The target was odorant binding protein 20.

Target sequence: MFSLLVLGFLCGVSALTEEQQQIMESLHAECISQTGATEDMIVNARNGDFSEDNKLKCYMKCVFEELGVLDDDGKVDIDGILAMLPDEYKDVATTVFNKCGTQAGTDVCDAIFQTHKCYYAANSEHYFLP

Starting nanobody, numbered sequentially along the chain: QVQLQESGGGLVQPGGSLRLSCAASGTDISLRVMGWYRQAPGKERELVASIFSKDGTVYAESVEGRFTISRDNVKNTLYLQMNSLKPEDTAMYYCRDLNTGSWGQGTQVTVSS

Predicted starting complex, target first:
């Protein structure tokens, strides 16, 4: 919670580079600003509690859209996401992405939301949301 | 295939300005996450700035307020405006398409009195 504890925690996280953390933090702030999703919604989603709130659904779409990994039809560009991941996660991520594809939904926000739920169900241990 | 060509580097005095350009082909930068990285001698390559596909920006703390990333989607060109340059900004600067992992060849920036 305090600055020293946060720095110590970040130094202990070997899975993310400083570059990746900077990108994730900026993406988080940008997509909250665009959608109005709350911090609680996002924290709960990381733990598998997916609120059926459109703000959270469109937050998830915003993240993929800002990363340039959604095409005009709302289909997820799996290769684009893999290129951004650390090499050590690419095999696990490939398995999840191939299993889930892009899920159906009532709109693009809901489709991406259902896709995230599939990612979590397929591998909750490695599930990540900025 | 993606090709990224940097230009605009050079020798400049402390406090000066430079504008780097990265001409892209084989990719549409309006749809990409693009970034500028730098590598000083004996150091690891580090992120300087990036721009999301919807124009959100990320800056390293050391350059915030001094550097500005932008792009011209018509020219398919990424820019880095560097103001108030310091000797510690001396490095090879690289353009990157983060969606493909492709790198440019780099352009040298040297800040020296």
């Amino acid at each position: 919670m305090f600055s020293l504890l946060v720095l110590g925690f970040l130094c202990g996280v070997s899975a993310l580079t400083e570059e990746q953390q900077q990108i994730m933090e900026s993406l988080h702030a940008e997509c909250i600003s665009q959608t109005g999703a709350t911090e609680d919604m996002i924290v709960n989603a990381r733990n598998g509690d997916f609120s059926e709130d459109n703000k959270l659904k469109c937050y998830m779409k915003c993240v993929f859209e800002e990363l340039g990994v959604l095409d005009d039809d709302g289909k997820v560009d799996i290769d684009g996401i893999l290129a951004m991941l650390p090499d050590e996660y690419k095999d696990v991520a490939t398995t999840v992405f191939n299993k889930c594809g892009t899920q159906a939904g009532t709109d693009v926000c809901d489709a991406i939301f259902q896709t995230h739920k599939c990612y979590y169900a397929a591998n909750s241990e490695h599930y990540f949301l900025p | 295939q993606v090709q990224l060509q940097e230009s605009g580097g050079g020798l400049v005095q402390p406090g000066g300005s430079l504008r780097l350009s990265c001409a892209a082909s084989g990719t549409d930068i309006s749809l990409r996450v693009m970034g500028w990285y730098r590598q000083a001698p004996g150091k690891e390559r580090e992120l300087v700035a990036s721009i999301f596909s919807k124009d959100g920006t990320v800056y390293a703390e050391s350059v915030e307020g001094r550097f500005t990333i932008s792009r011209d989607n018509v020219k398919n060109t990424l820019y880095l405006q560097m103001n108030s340059l310091k000797p510690e900004d001396t490095a090879m600067y690289y353009c990157r398409d983060l969606n493909t992992g492709s790198w440019g060849q780099g352009t040298q920036v040297t800040v020296s009195s």

All structures and binding outcomes described here were predicted by computation, and none was measured.

## Trial 1: G56L

The mutation G56L, in the binder's CDR2 loop, improved predicted binding. Gly56 had only grazed the target's Glu66, whereas Leu56 lay against Ser26 and Glu30 on a target helix. The binder's Phe52 lost its contact with Ser26, but the leucine probably more than compensated by covering surface that glycine could not reach. This variant became the parent sequence.

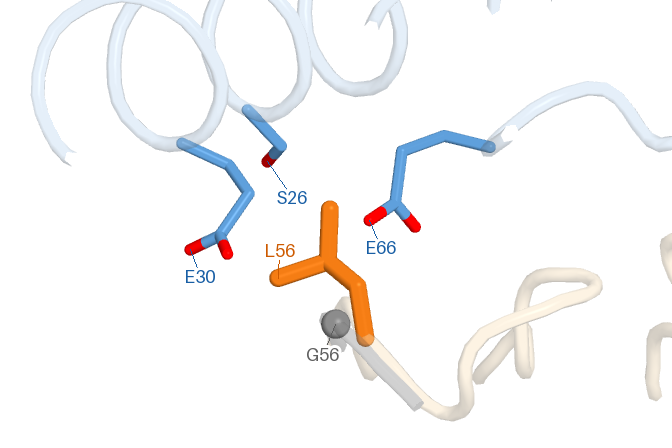
G56L beside target Ser26, Glu30 and Glu66, with the old residue in gray, the new side chain in orange and target residues in blue. These views use one predicted model apiece and draw its polar contacts as dashes; a bond that most other predictions lack is treated as absent in the text.

## Trial 2: K54Y and L56S

Combining K54Y and L56S in CDR2 produced a large predicted loss. Lys54 had rested against target Glu66, and Tyr54 touched both Glu65 and Glu66. Ser56 gave up the leucine's contact with target Ser26 but hydrogen-bonded to Glu30, and the binder's Phe52 and Ser53 also gained contacts.

Added contacts therefore did not guarantee a better design. Removing a positive charge near two glutamates may have been costly, as may shrinking the leucine, but the effects could not be separated. Neither mutation was kept.

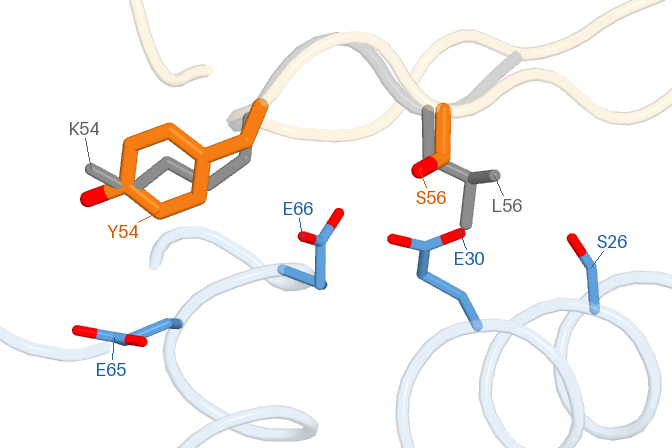
K54Y and L56S with target Ser26, Glu30, Glu65 and Glu66.

## Trial 3: S53A and D55G

The CDR2 pair S53A and D55G was computed to be favorable. Ala53 retained the serine's backbone-to-backbone hydrogen bond with target Glu66, an interaction that needs no side-chain hydroxyl. Asp55 had made no steady contact, while Gly55 lightly touched Glu66, and the backbone of the binder's Lys54 gained a hydrogen bond to that glutamate.

Removing a negative charge near an acidic surface may have eased repulsion, and glycine may have let the loop settle closer. Both mutations entered the parent sequence, with their separate contributions unknown.

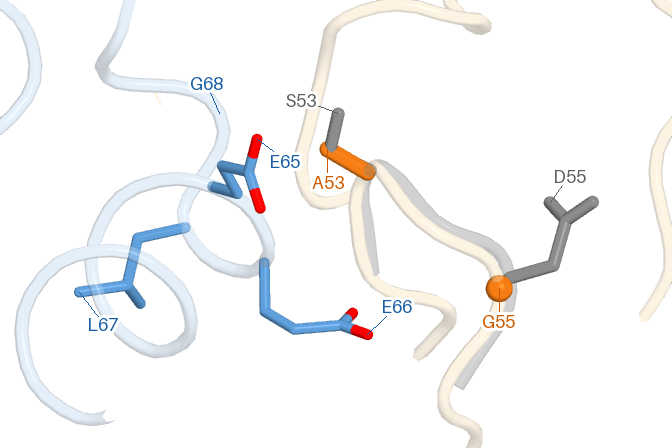
S53A and D55G with target Glu65, Glu66, Leu67 and Gly68.

## Trial 4: G55S and R96Q

With G55S in CDR2 and R96Q in CDR3, predicted binding was essentially unchanged. Unlike glycine, Ser55 hydrogen-bonded to target Glu30, Gln34 and Glu66, and the binder's backbone gained bonds to Glu66 and Gln22. Arg96 had made marginal contact with target Glu19, and Gln96 had no steady partner.

The new bonds may have offset the loss of arginine's charge, or both changes may have mattered little, since exposed polar groups already bond well to water. The parent sequence was retained.

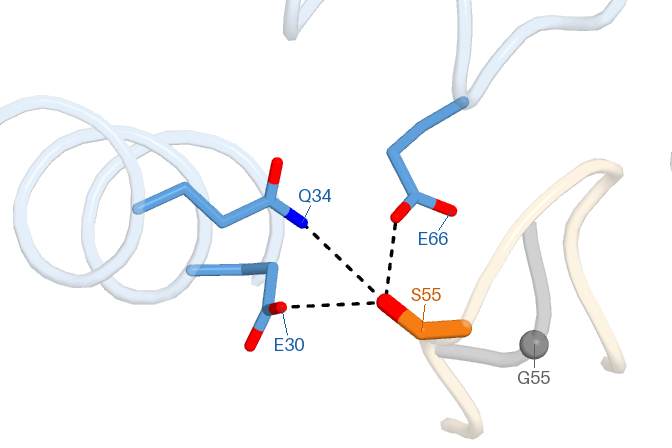
G55S with target Glu30, Gln34 and Glu66.

## Trial 5: N99D and T100S

The CDR3 variant carrying N99D and T100S was far inferior by the score and was set aside. Asn99 had hydrogen-bonded to the backbone of target Leu67 while lying against Met84, and Asp99 kept only the Met84 contact. Binder residue 100 brushed target Ala83 both before and after.

An asparagine amide can donate a hydrogen bond to a backbone carbonyl, which a charged aspartate cannot. This made N99D the likelier cause, although it was not tested alone.

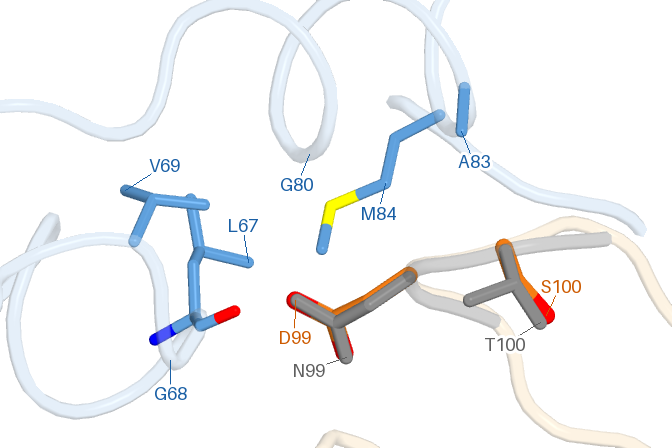
N99D and T100S with target Leu67, Gly68, Val69, Gly80, Ala83 and Met84.

## Trial 6: N99F

On its own, N99F sharply reduced predicted binding. Phe99 reached target Gln20, Met24 and Met84 but could not reproduce the asparagine's bond to the Leu67 backbone. Elsewhere, binder Val58 gained contact with target Ser26, while binder Val33 parted from Met84 and Lys54 lost its backbone bond to target Glu66.

The ring apparently disturbed the wider fit as well as removing a specific polar interaction. Asn99 stayed in the parent sequence.

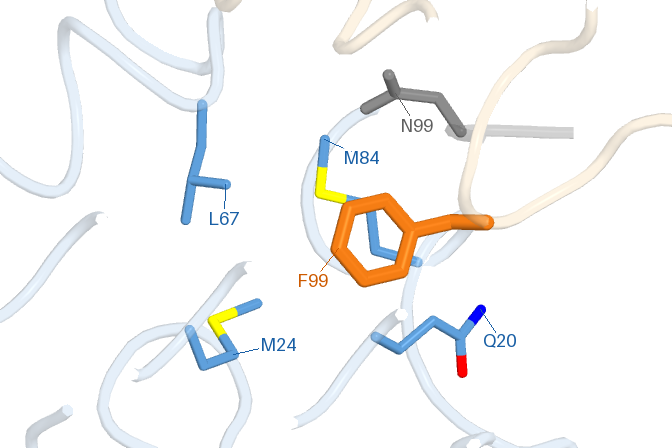
N99F, with the old binder laid onto the new pose, beside target Gln20, Met24, Leu67 and Met84.

## Trial 7: L31F and F52L

Pairing L31F in CDR1 with F52L in CDR2 was computed to be about neutral. Binder residue 31 skimmed target Gly68 with either side chain. Phe52 had contacted target Ile23, Leu27, Glu66 and Leu67, of which Leu52 kept Leu27 and Glu66. The binder also lost the Lys54 backbone bond to Glu66 and the Leu56 contact with Leu27.

These thinner contacts did not explain the level outcome, and the pair was not carried forward.

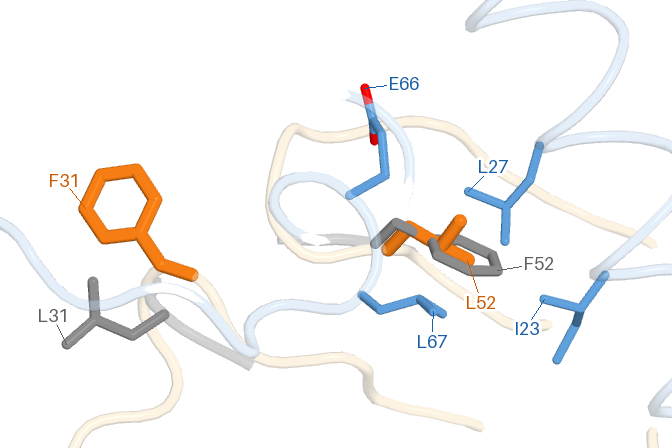
F52L and L31F with target Ile23, Leu27, Glu66 and Leu67.

## Trial 8: L98F

The single CDR3 mutation L98F brought neither a clear predicted gain nor a loss. Leu98 had made glancing contact with target Glu19, Ala83 and Met84, and Phe98 touched the latter two just as lightly. Binder Asn99 added a hydrogen bond to the backbone of target Gly68.

Position 98 seemed to lie at the rim of the interface, where a larger hydrophobic group found little to bury. The parent sequence kept its leucine.

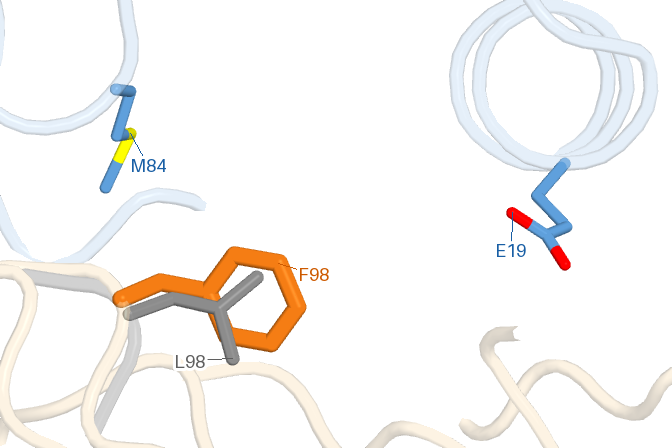
L98F with target Glu19 and Met84.

## Trial 9: G55F and L98M

G55F and L98M together were computed to be unfavorable. Where Gly55 had only grazed target Glu66, Phe55 leaned on Gln34, and the backbones of binder residues 55 and 56 bonded to Glu66. Met98 remained as peripheral as leucine, adding a faint touch on target Ile23.

The contacts offered no clear reason for the decline. One possibility was that a bulky residue at 55 strained a loop shape that glycine adopted easily. Both mutations were dropped.

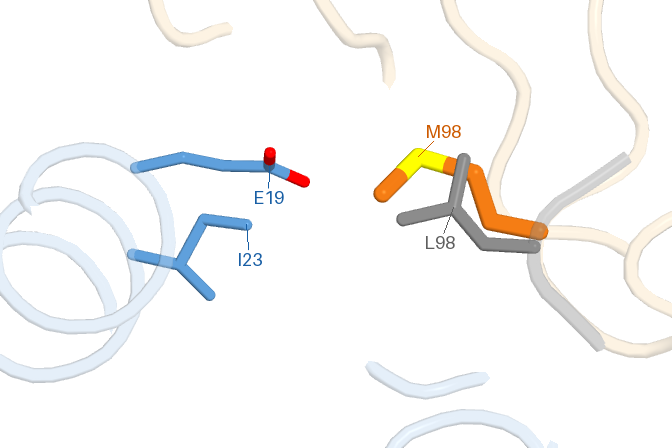
L98M with target Glu19 and Ile23.

## Trial 10: K54I and L98F

A large predicted loss followed when K54I accompanied L98F. Lys54 had contacted target Glu65 and Glu66 and made a backbone hydrogen bond to the latter, whereas Ile54 merely rested against Glu66. Phe98 again brushed target Ala83 and Met84.

Because L98F alone had been neutral, the comparison pointed to K54I. Lysine's flexible, positively charged side chain probably suited this acidic patch better than a branched hydrocarbon did. The parent sequence stood.

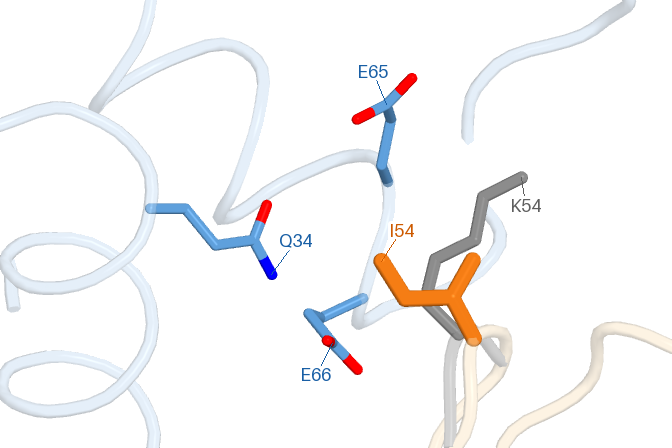
K54I with target Gln34, Glu65 and Glu66.

## Trial 11: V33L and F52Y

Introducing V33L in CDR1 with F52Y in CDR2 greatly reduced predicted binding, and neither was kept. Val33 had sat against target Leu67 and Met84, but the larger Leu33 made only slight contact with these and Ile23. Tyr52 retained the phenylalanine's contacts except Leu67. Binder Leu56 separated from target Ser26 and Leu27, and the Lys54 backbone bond to Glu66 disappeared.

Enlarging two residues at this hydrophobic patch may have wedged the surfaces apart, and the tyrosine hydroxyl may have been costly to bury.

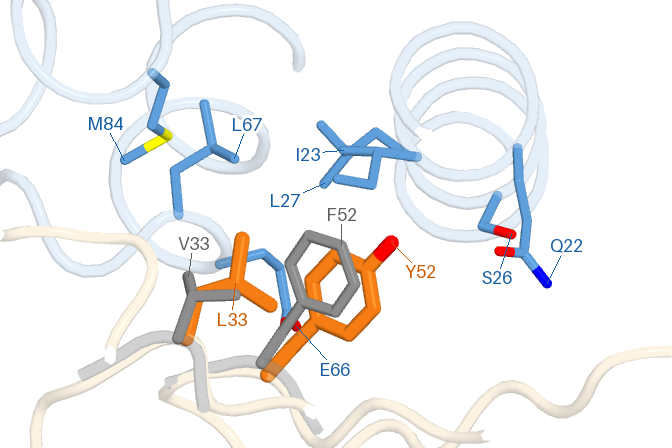
V33L and F52Y with target Gln22, Ile23, Ser26, Leu27, Glu66, Leu67 and Met84.

## Trial 12: G55Y and N99S

The combination of G55Y and N99S proved far inferior by the score. In the parent sequence, Gly55 lay just within reach of target Glu66, and Asn99 engaged Leu67 and Met84. The variant could not be placed reliably on the target, so its contacts could not be interpreted. The result was consistent with earlier losses involving an aromatic residue at 55 or replacement of Asn99, and the variant was discarded.

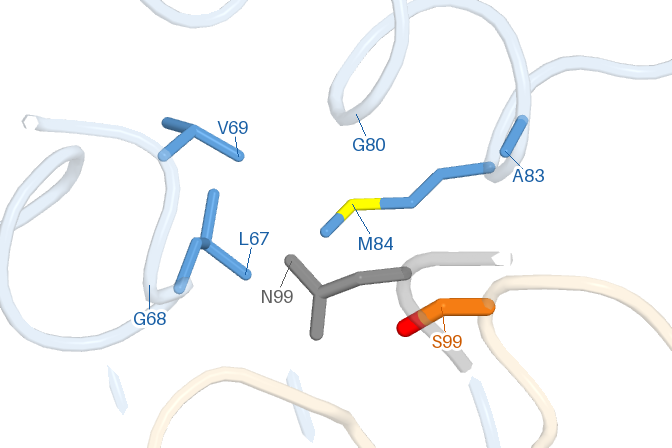
N99S with target Leu67, Gly68, Val69, Gly80, Ala83 and Met84.

## Trial 13: L31V and A53L

L31V with A53L was computed to be strongly unfavorable. Val31, like leucine, scarcely met target Gly68. Leu53 preserved the alanine's backbone bond to target Glu66 and added contacts with Glu66 and Gly68.

No lost contact accounted for the result. A large side chain at 53 may have crowded a close approach between the two backbones, although an effect of Val31 on CDR1 could not be excluded. The parent sequence was left as it was.

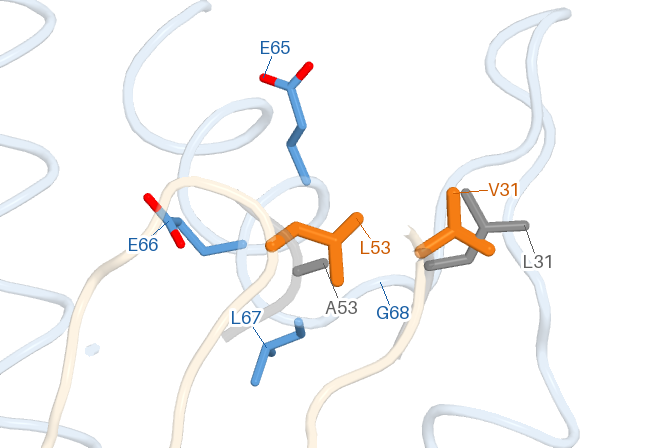
A53L and L31V with target Glu65, Glu66, Leu67 and Gly68.

## Trial 14: K54N and L98Y

After K54N and L98Y, predicted binding was much reduced. Asn54 still touched target Glu66 but lacked the lysine's Glu65 contact and backbone hydrogen bond. Tyr98 pressed more closely on target Met84 than leucine had. Binder Asn99 gained a bond to the backbone of target Gly68, while Leu56 lost contact with target Leu27.

All three variants lacking Lys54 had fared poorly, suggesting that its charge mattered, though Tyr98 might have contributed here. The pair was rejected.

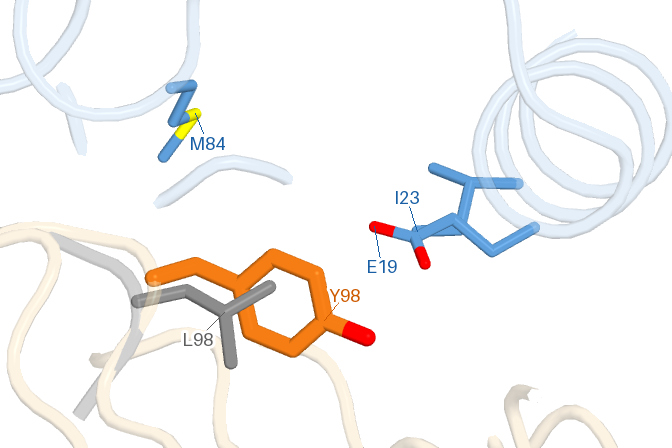
L98Y with target Glu19, Ile23 and Met84.

## Trial 15: V58I and G101D

V58I in CDR2 and G101D in CDR3 yielded a predicted gain. Val58 had contacted target Gln22, and Ile58, one carbon larger, extended to Ile23 as well. The backbone of binder Tyr59 gained a hydrogen bond to Gln22. Asp101 lightly touched target Ala83, where glycine had made no steady contact.

Fuller coverage of the helix by isoleucine was a plausible explanation, but neither mutation was tested alone. Both were carried forward.

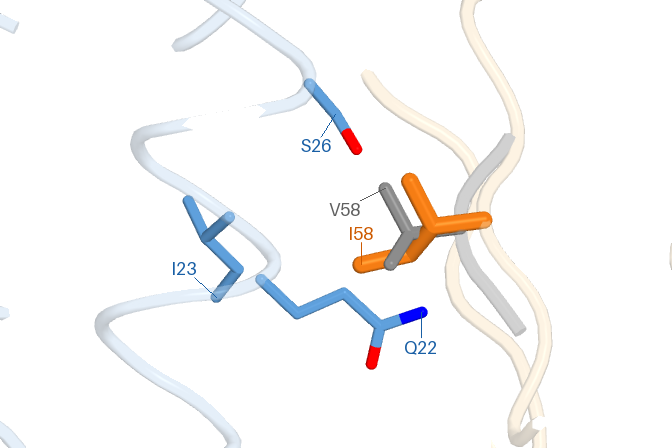
V58I with target Gln22, Ile23 and Ser26.

## The resulting design

The best design combined S53A, D55G, G56L, V58I and G101D. It was far superior to the starting nanobody by the score, and its interface was predicted with confidence.

Final sequence: QVQLQESGGGLVQPGGSLRLSCAASGTDISLRVMGWYRQAPGKERELVASIFAKGLTIYAESVEGRFTISRDNVKNTLYLQMNSLKPEDTAMYYCRDLNTDSWGQGTQVTVSS

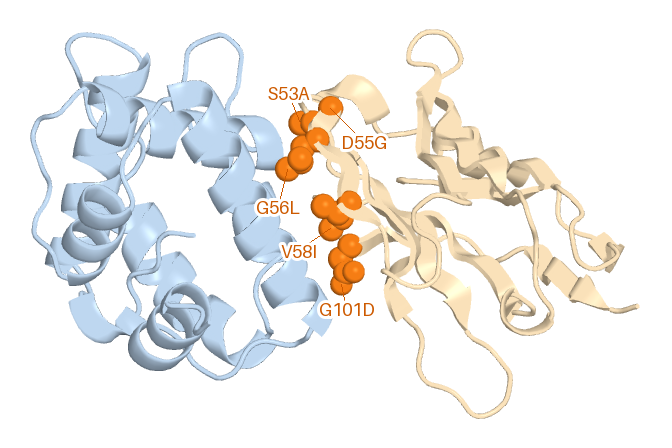
The whole final complex, with the target in pale blue, the binder in pale orange and side chains that differ from the start as orange spheres.

The predictions favored a binder that covered the target's helical surface with closely fitted hydrophobic side chains: Val33 on Leu67 and Met84, Phe52 on Ile23, Leu27 and Leu67, and Leu56 and Ile58 along the stretch from Gln22 to Glu30. Near the target's Glu65 and Glu66, they favored a positive Lys54 between small residues at 53 and 55, with the binder backbone bonding to Glu66. In CDR3 they favored Asn99, whose amide bonded to the backbone of target Leu67. The binder's Tyr37, Leu47 and Arg96 met target Glu19 through a hydrogen bond, close contact and a salt bridge, respectively, although the first two were never varied and Arg96 was replaced in one neutral pair.

The changes to avoid, by these predictions, were replacing Lys54 or Asn99 and, on the less certain evidence of paired mutations, shrinking Leu56 or adding bulk at 33, 52, 53 or 55.